# Designing a minibinder for Neisseria methionine–tRNA ligase

The target is methionine–tRNA ligase from Neisseria, possibly just one domain of it.

Target sequence: MDDLIEANKQSIQTASAPVEEGKYEKVAEQAGFDDFMKIDMRVAKVLNCEAVEGSTKLLKFDLDFGFEKRIIFSGIAASYPNPAELNGRMVIAVANFAPRKMAKFGVSEGMILSAATADGKLKLLDVDAGAQPGDKVG

Starting binder: SAFKALLRKYGINAFDFDIIQEPLDEGDPDAIDIILEYYGEYFEKIINDPDVDPESKEYLRKVLEKAIALKNQ

This is the structural model for those sequences.
Amino acid sequence: MDDLIEANKQSIQTASAPVEEGKYEKVAEQAGFDDFMKIDMRVAKVLNCEAVEGSTKLLKFDLDFGFEKRIIFSGIAASYPNPAELNGRMVIAVANFAPRKMAKFGVSEGMILSAATADGKLKLLDVDAGAQPGDKVG
Amino acid sequence: SAFKALLRKYGINAFDFDIIQEPLDEGDPDAIDIILEYYGEYFEKIINDPDVDPESKEYLRKVLEKAIALKNQ
Repeated sequence: MDDLIEANKQSIQTASAPVEEGKYEKVAEQAGFDDFMKIDMRVAKVLNCEAVEGSTKLLKFDLDFGFEKRIIFSGIAASYPNPAELNGRMVIAVANFAPRKMAKFGVSEGMILSAATADGKLKLLDVDAGAQPGDKVG
Repeated sequence: SAFKALLRKYGINAFDFDIIQEPLDEGDPDAIDIILEYYGEYFEKIINDPDVDPESKEYLRKVLEKAIALKNQ
């Protein structure tokens, strides 16, 4: 694996300023389109979002996927200290993970996509106007 | 973080792993079983990888040891 060589080449990605080595996580190994097609991502609407008692990290989302409603847990609490402000927001979520137990907090029926920012927080992705619950993301 | 990137490299949802640490510390039986029954196999792969830094390996060993100790109480 040429990880060190790959990291050293990444200085070209920014404008004319020098780039610190290791600023960006190494790009994952090459994937095929068939790998991507295994993941079913949909637009969903936040019906309700609230903090989870006993967790400093989790928010509980009631989501409308259009074809059904689901509960999904997401550990983005640090980014959204007033989670009710997320009500009505469109998000992108993975629809085809098996439900998974989140310790004592309940069962999560999917995964909401977020971006890890440089300050260590997780930020939701925006969805453009006109997209509706259940719309396929691809 | 480099540790979260390491977890992702081995197919671990770093996010789910992070969430269960508080309930694990509290002795939650579901968190204990998640560590031992789901994550244990992944941690063994990381711990046995000679390219992984010693600090990450030691941390994961301690998480496993904590879960084992709590399970046996």

All structures and binding changes here are computed predictions, not experimental observations.

## The charged and polar contacts

The first mutant combined Asn13→Glu, Glu22→His and Glu26→Gln, and was predicted to bind far less tightly than the baseline, the starting design. On the binder's second helix, Glu22 had hydrogen-bonded to the target's Thr56, backbone included, and Glu26 had formed a salt bridge with its Lys104. Asn13, in a loop, had only grazed the target. The mutant could not be placed reliably, so blaming the two lost carboxylates is an inference.

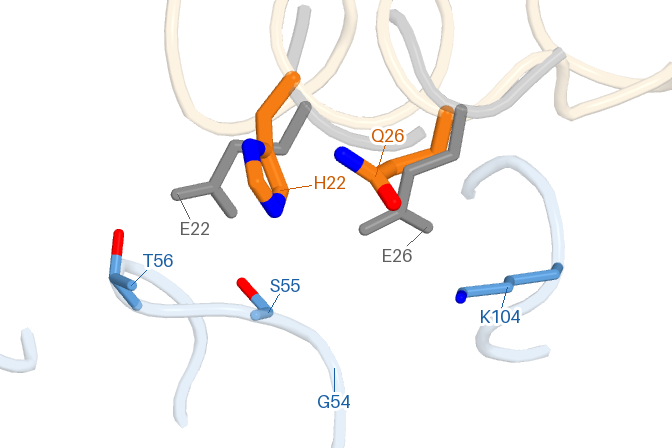
Glu22→His and Glu26→Gln overlaid on the earlier pose near the target's Thr56 and Lys104, with old side chains gray, new ones orange and target residues blue. Each close-up shows one of several predicted models, with close polar atoms joined by dashes; some don't hold up in repeat predictions, and the text doesn't count them.

Arg8→Lys, Glu26→Asp and Asp28→Val made what was probably a much worse binder, by prediction, with no dependable pose. Arg8, on the first helix, had paired with the target's Glu25, while Glu26 and the loop residue Asp28 had held its Lys104. Lysine and aspartate preserve charge but alter reach, and a valine side chain cannot reproduce Asp28's hydrogen bond to the target backbone.

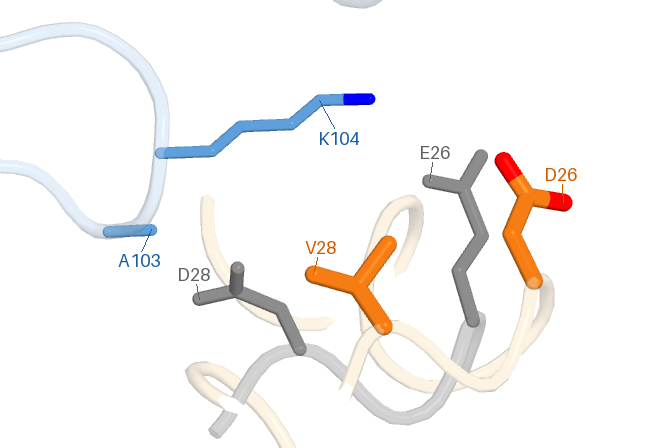
Asp28→Val and Glu26→Asp beside the target's Ala103 and Lys104.

Once Glu22→Ser, Asp28→Thr and Asp30→His were made, the binder was expected to grip far more loosely. Besides the hydrogen bonds of Glu22 and Asp28, this put at risk a salt bridge from Asp30, on the third helix, to the target's Lys101. No clear pose emerged, but stripping acids from a surface facing lysines plausibly weakened the attraction.

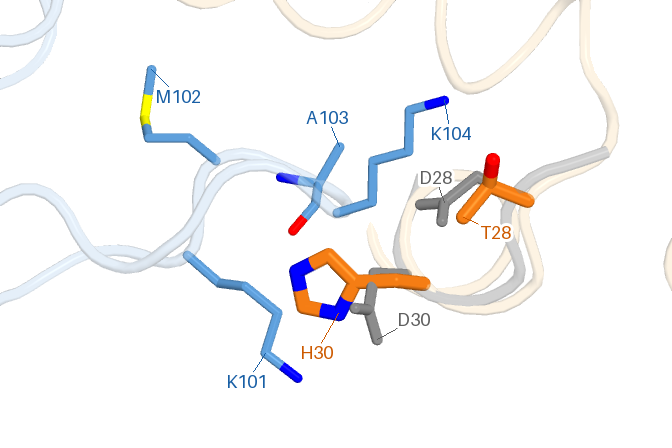
Asp30→His and Asp28→Thr overlaid on the earlier pose along the target's Lys101 to Lys104.

## The second helix and its neighbors

With Ile20→Asn and Asp25→Leu, the binder appeared in the model to bind far less tightly, and its position became uncertain. The old contacts do not explain this: Ile20 had only brushed the target's Ala103, and the binder's Asp25 had no lasting partner on the target. Asparagine is a poor helix former, so the cost may have been within the binder.

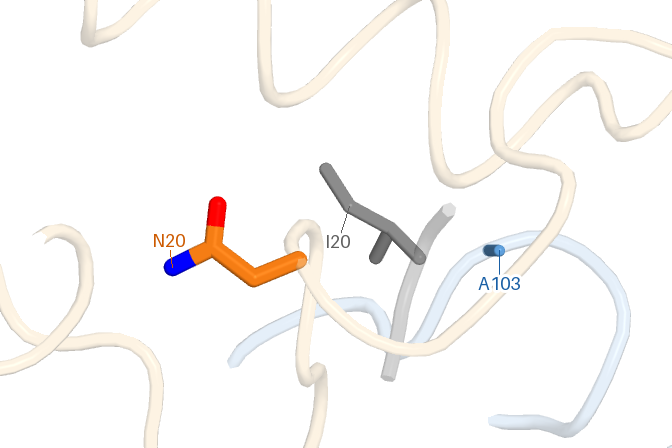
Ile20→Asn overlaid on the earlier pose near the target's Ala103.

The predicted outcome for Ile19→Met, Glu22→Leu and Pro23→Ser was a large loss against the baseline. Ile19 had nestled against the target's Leu58, Gly75 and Met102, and Pro23 against its Ala103 and Phe105. The mutant reshaped this nonpolar patch and removed Glu22's hydrogen-bonding group at once, leaving no trustworthy pose and no single culprit.

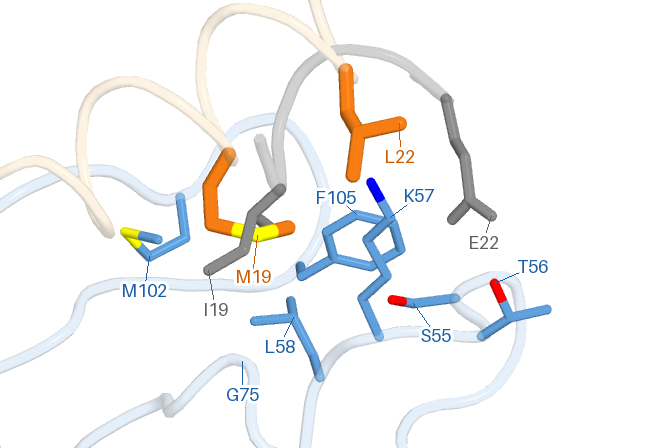
Ile19→Met and Glu22→Leu among the target's Thr56, Leu58, Met102 and Phe105.

The mutant carrying Asn13→Ala, Ile19→Val and Ile34→Arg was predicted to bind much less tightly, without a settled pose. Valine is a carbon shorter than isoleucine and may have underfilled the patch around the target's Leu58. Ile34, on the third helix, had lain just within reach of the target's Lys101, which could repel an arginine.

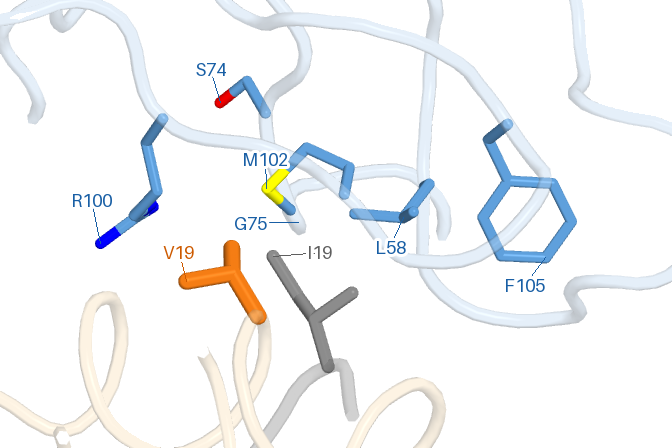
Ile19→Val near the target's Leu58, Gly75 and Met102.

Phe15→Ser, Asp18→Val and Ala31→Trp gave a probably much weaker binder in the calculation. Phe15 had rested on the target's Leu122, Asp18 had paired with its Lys57, and Ala31 had skimmed its Ala103. The new pose was unreliable, though lost packing, a lost charge and crowding by tryptophan were all possible causes.

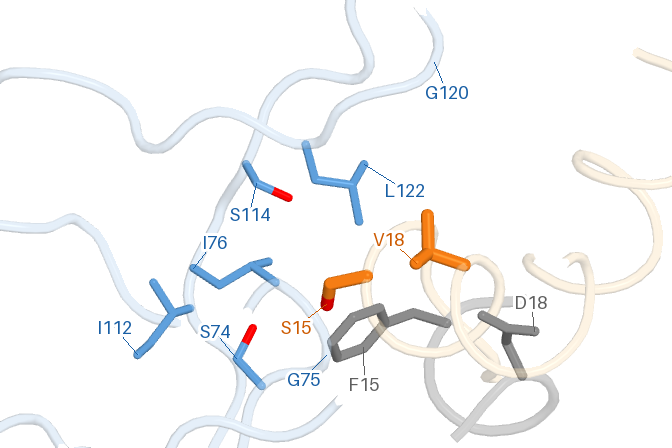
Phe15→Ser and Asp18→Val near the target's Ser74, Gly75 and Leu122.

Once Phe15→Gln and Gln21→Leu were made, the binder was predicted to grip more tightly, and this mutant became the baseline. Gln15 kept phenylalanine's contact with the target's Leu122, settled against Gly75, and added hydrogen bonds to Ser74 and the Gly75 backbone. An amide seems suited to this partly polar spot. Neither residue at binder position 21 engaged the target consistently, but leucine may have contributed by favoring the helix.

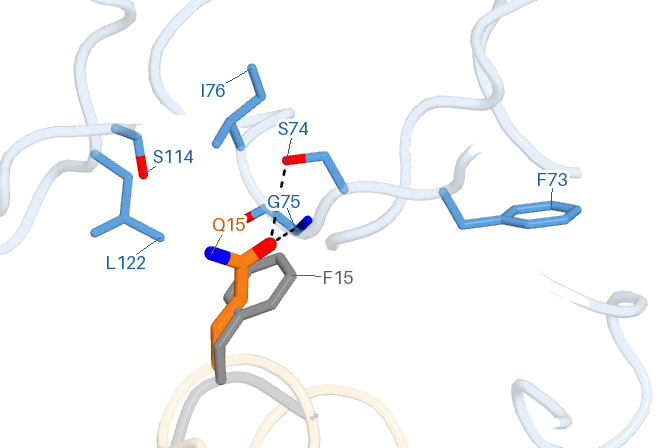
Phe15→Gln beside the target's Ser74, Gly75 and Leu122.

With Ile19→Met and Pro23→Met, the modelled binder appeared to bind far less tightly than the new baseline. Ile19 had been lying against the target's Leu58 and Met102, and Pro23 against its Ala103 and Phe105. Both replacements were nonpolar, yet no convincing pose remained, suggesting that compact shape mattered here as well as hydrophobicity.

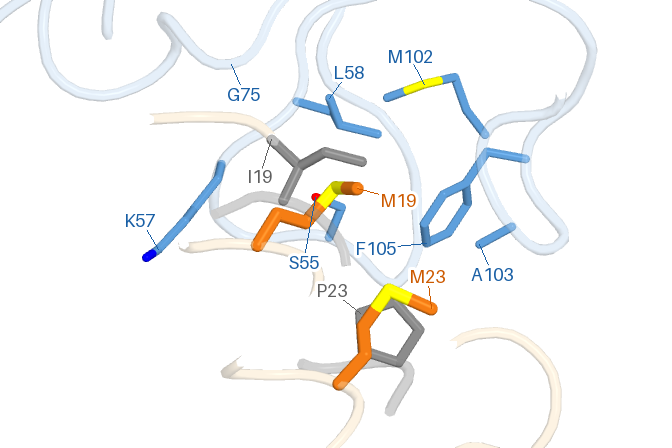
Ile19→Met and Pro23→Met facing the target's Leu58, Met102, Ala103 and Phe105.

## Around the target's Lys101, Lys104 and Met111

For Glu26→Tyr and Asp30→Asn, the computed outcome was a large loss. The old residues had formed salt bridges with the target's Lys104 and Lys101, respectively. Both replacements can hydrogen-bond, but neither is charged, which may be why the mutant found no well-defined position.

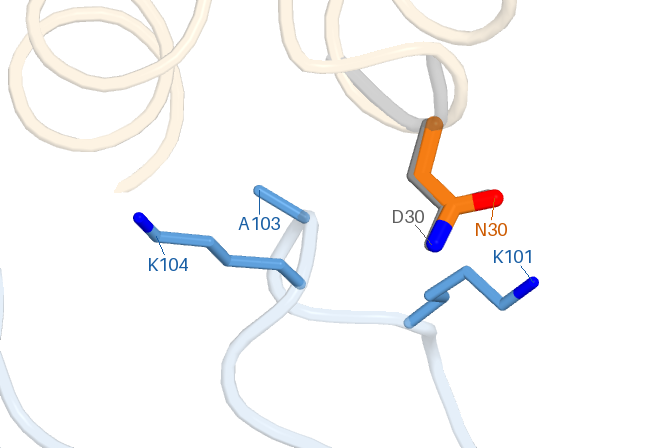
Asp30→Asn overlaid on the earlier pose near the target's Lys101, Ala103 and Lys104.

The mutant with Lys4→Ala, Asn13→Leu and Ala31→Ser was predicted to bind more tightly and became the baseline, keeping Gln15 and Leu21. Where Asn13 had only grazed the target's Arg100 and Met111, Leu13 sat against Met111, a natural nonpolar partner. Binder position 4 stayed out of steady contact, and Ser31 skimmed the target's Ala103 as alanine had.

Elsewhere, Ile19 gained contacts with the target's Lys57 and Phe105, and Ile20 with its Met102. Gln15 gave up its hold on the target's Gly75, and Asp18 eased away from its Lys57. Leu13 is the most visible explanation for the gain, but it was never tested alone.

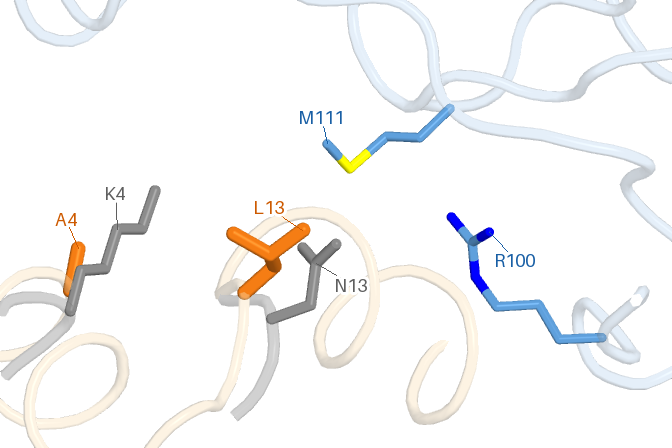
Asn13→Leu and Lys4→Ala, shown with the target's Arg100 and Met111.

## The target's Ser55–Leu58 loop and nearby surface

Glu22→Leu with Ile34→Val was predicted to be a much poorer binder. Glu22 had been hydrogen-bonding to the target's Ser55 and Thr56, whereas Leu22 found no lasting partner. The binder adopted a different pose, with Val34 against the target's Met102 where Ile34 had touched Lys101. This suggests that Glu22 helped set the binder's orientation.

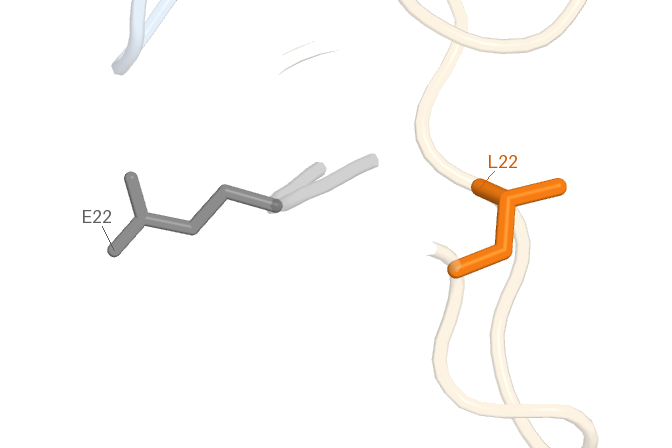
Glu22→Leu with the old binder overlaid on the new pose, where no target residue is near enough to draw.

Once Gln15→Leu, Asp16→Pro and Glu22→Gln were made, the expected grip was far looser, and the pose was unresolved. Gln15 had touched the target's Leu122, and Asp16 had formed a salt bridge with its Arg100. Proline removes that charge and can distort a helix, while Gln22 offers the target's Ser55 and Thr56 a weaker hydrogen-bond acceptor than glutamate.

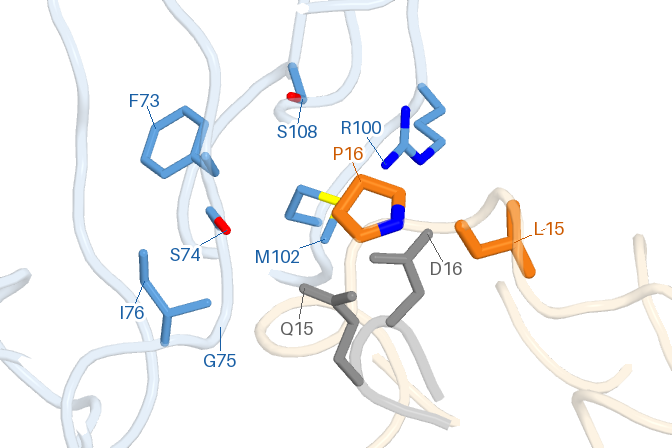
Gln15→Leu and Asp16→Pro overlaid on the earlier pose near the target's Ser74, Gly75 and Arg100.

With Ile19→Phe and Glu22→Asp, predicted binding appeared far weaker. Ile19 was by now surrounded by the target's Lys57, Leu58, Gly75, Met102 and Phe105, where an aromatic ring may not fit. Aspartate kept the charge but may have fallen short of the target's Ser55 and Thr56. Without a credible pose, neither idea could be checked.

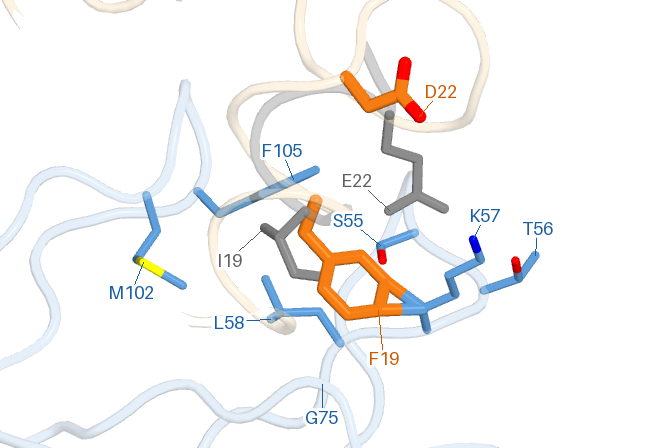
Ile19→Phe and Glu22→Asp near the target's Ser55 to Leu58, Met102 and Phe105.

The predicted result of Pro23→Val, Glu26→Ala and Ile34→Leu was a large loss. Pro23 had fitted against the target's Ala103, Lys104 and Phe105, but valine only brushed Ala103, and Ala26 lost the salt bridge to Lys104. The binder shifted, pulling Ile19 off the target's Met102 and Phe105, and Ile20 off Met102. Gains elsewhere, including Leu34 reaching the target's Ala103, apparently did not compensate.

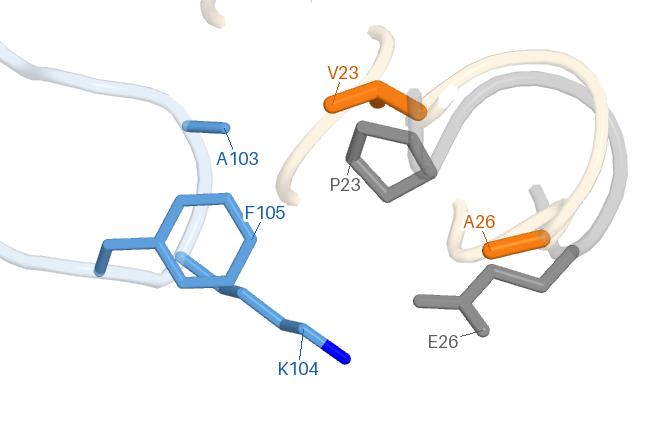
Pro23→Val and Glu26→Ala beside the target's Ala103, Lys104 and Phe105.

## The first helix and the target's Glu25

The mutant with Ala5→His and Arg8→Glu was predicted to bind less tightly than the baseline. His5 kept alanine's contact with the target's Glu25 and added a hydrogen bond, and Gln15 regained its bond to the target's Gly75. Glu8, however, lost the salt bridge to Glu25. Putting an acid near another acid probably outweighed the additions.

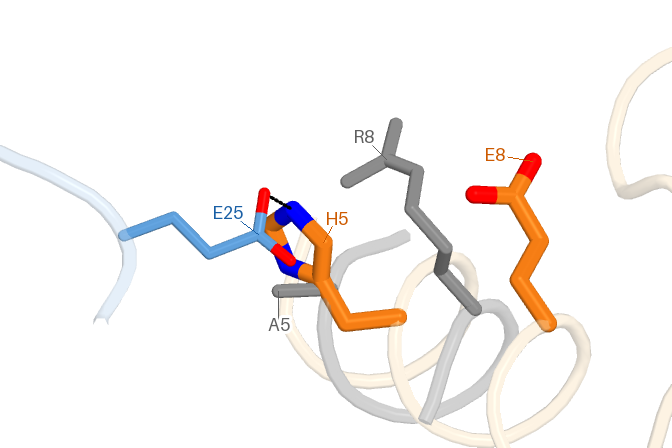
Ala5→His and Arg8→Glu near the target's Glu25.

## The face along the second helix

Leu13→Ala with Ile19→Met was probably a far worse binder, according to the model, which could not place it with any certainty. Alanine likely fell short of the target's Met111, which Leu13 had covered. Flexible, unbranched methionine may also have fitted the patch around the target's Leu58 less well than isoleucine.

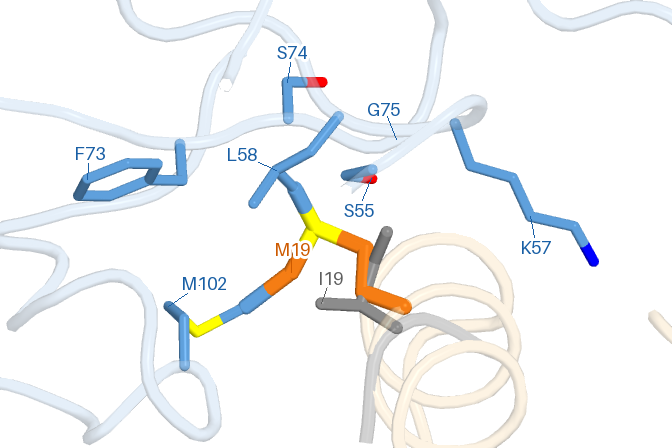
Ile19→Met among the target's Lys57, Leu58, Gly75 and Met102.

Once Gln15→Leu and Pro23→Ala were made, the binder was expected to hold on far more loosely. Leu15 kept the contact with the target's Leu122 and added one with Gly75, but Ala23 only skimmed the target's Ala103 and Phe105 and lost Lys104. The missing proline ring is the more apparent cause, although leucine's share is unknown.

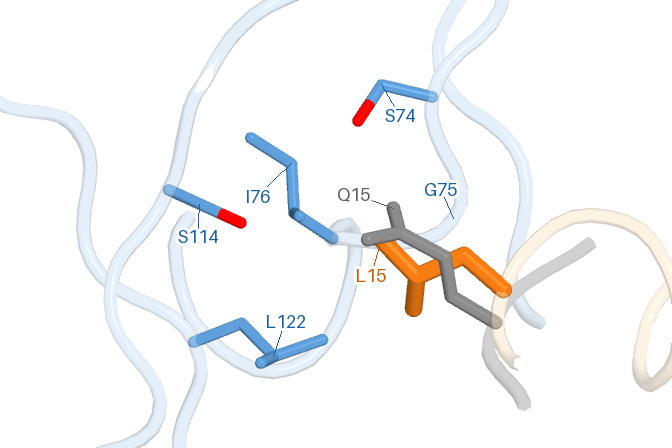
Gln15→Leu near the target's Ser74, Gly75 and Leu122.

With Asp18→Ser, Glu22→His and Glu26→Ala, the binder appeared to bind far less tightly in the prediction. It took a different pose, in which Ser18 hydrogen-bonded to the target's Gly75 backbone and His22 leaned on its Lys57. The bonds to the target's Ser55 and Thr56 and the salt bridge to its Lys104 were gone, and the new contacts seemed poor substitutes.

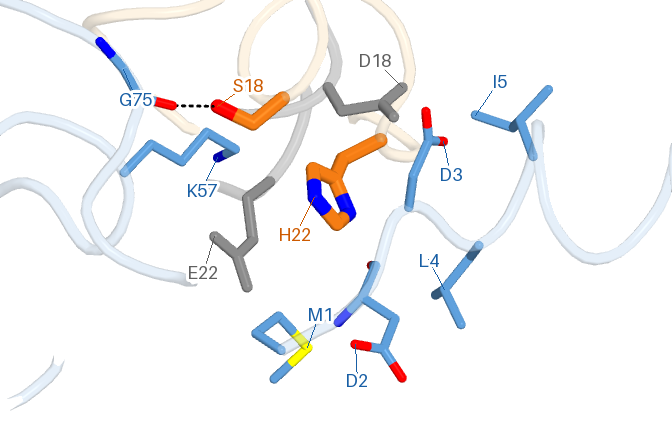
Glu22→His and Asp18→Ser with the old binder overlaid on the new pose, shown with the target's Met1 to Ile5, Lys57 and Gly75.

## The whole interface

The best design carried Lys4→Ala, Asn13→Leu, Phe15→Gln, Gln21→Leu and Ala31→Ser. It was predicted to bind far better than the starting design, with a confidently modelled interface.

Final binder: SAFAALLRKYGILAQDFDIILEPLDEGDPDSIDIILEYYGEYFEKIINDPDVDPESKEYLRKVLEKAIALKNQ

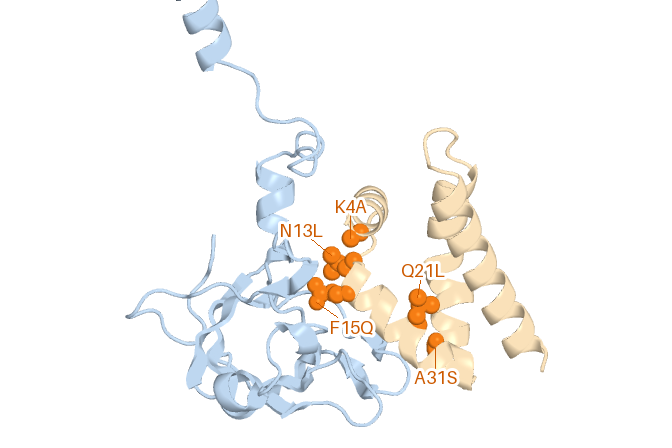
The final complex, with the target pale blue, the binder pale orange and side chains that differ from the start as orange spheres.

The predictions favor a compact nonpolar center: the binder's Ile19, Ile20 and Pro23 against the target's Leu58, Met102, Ala103 and Phe105. They also favor leucine at binder position 13 against the target's Met111, and glutamine at 15 beside its Leu122, although Gln15's hydrogen bonds came and went.

Around that center, they favor glutamate at binder position 22 for the target's Ser55 and Thr56, and acids facing its basic residues: Asp16 for Arg100, Glu26 and Asp28 for Lys104, and Asp30 for Lys101. The binder's Arg8 supplies a positive partner for the target's Glu25.

Every mutant included several changes, so these preferences are inferences. Within that limit, the predictions argue against reshaping Ile19 or Pro23, shortening or neutralizing Glu22 or Glu26, removing the other lysine-facing acids at 28 and 30, or reversing the charge at position 8.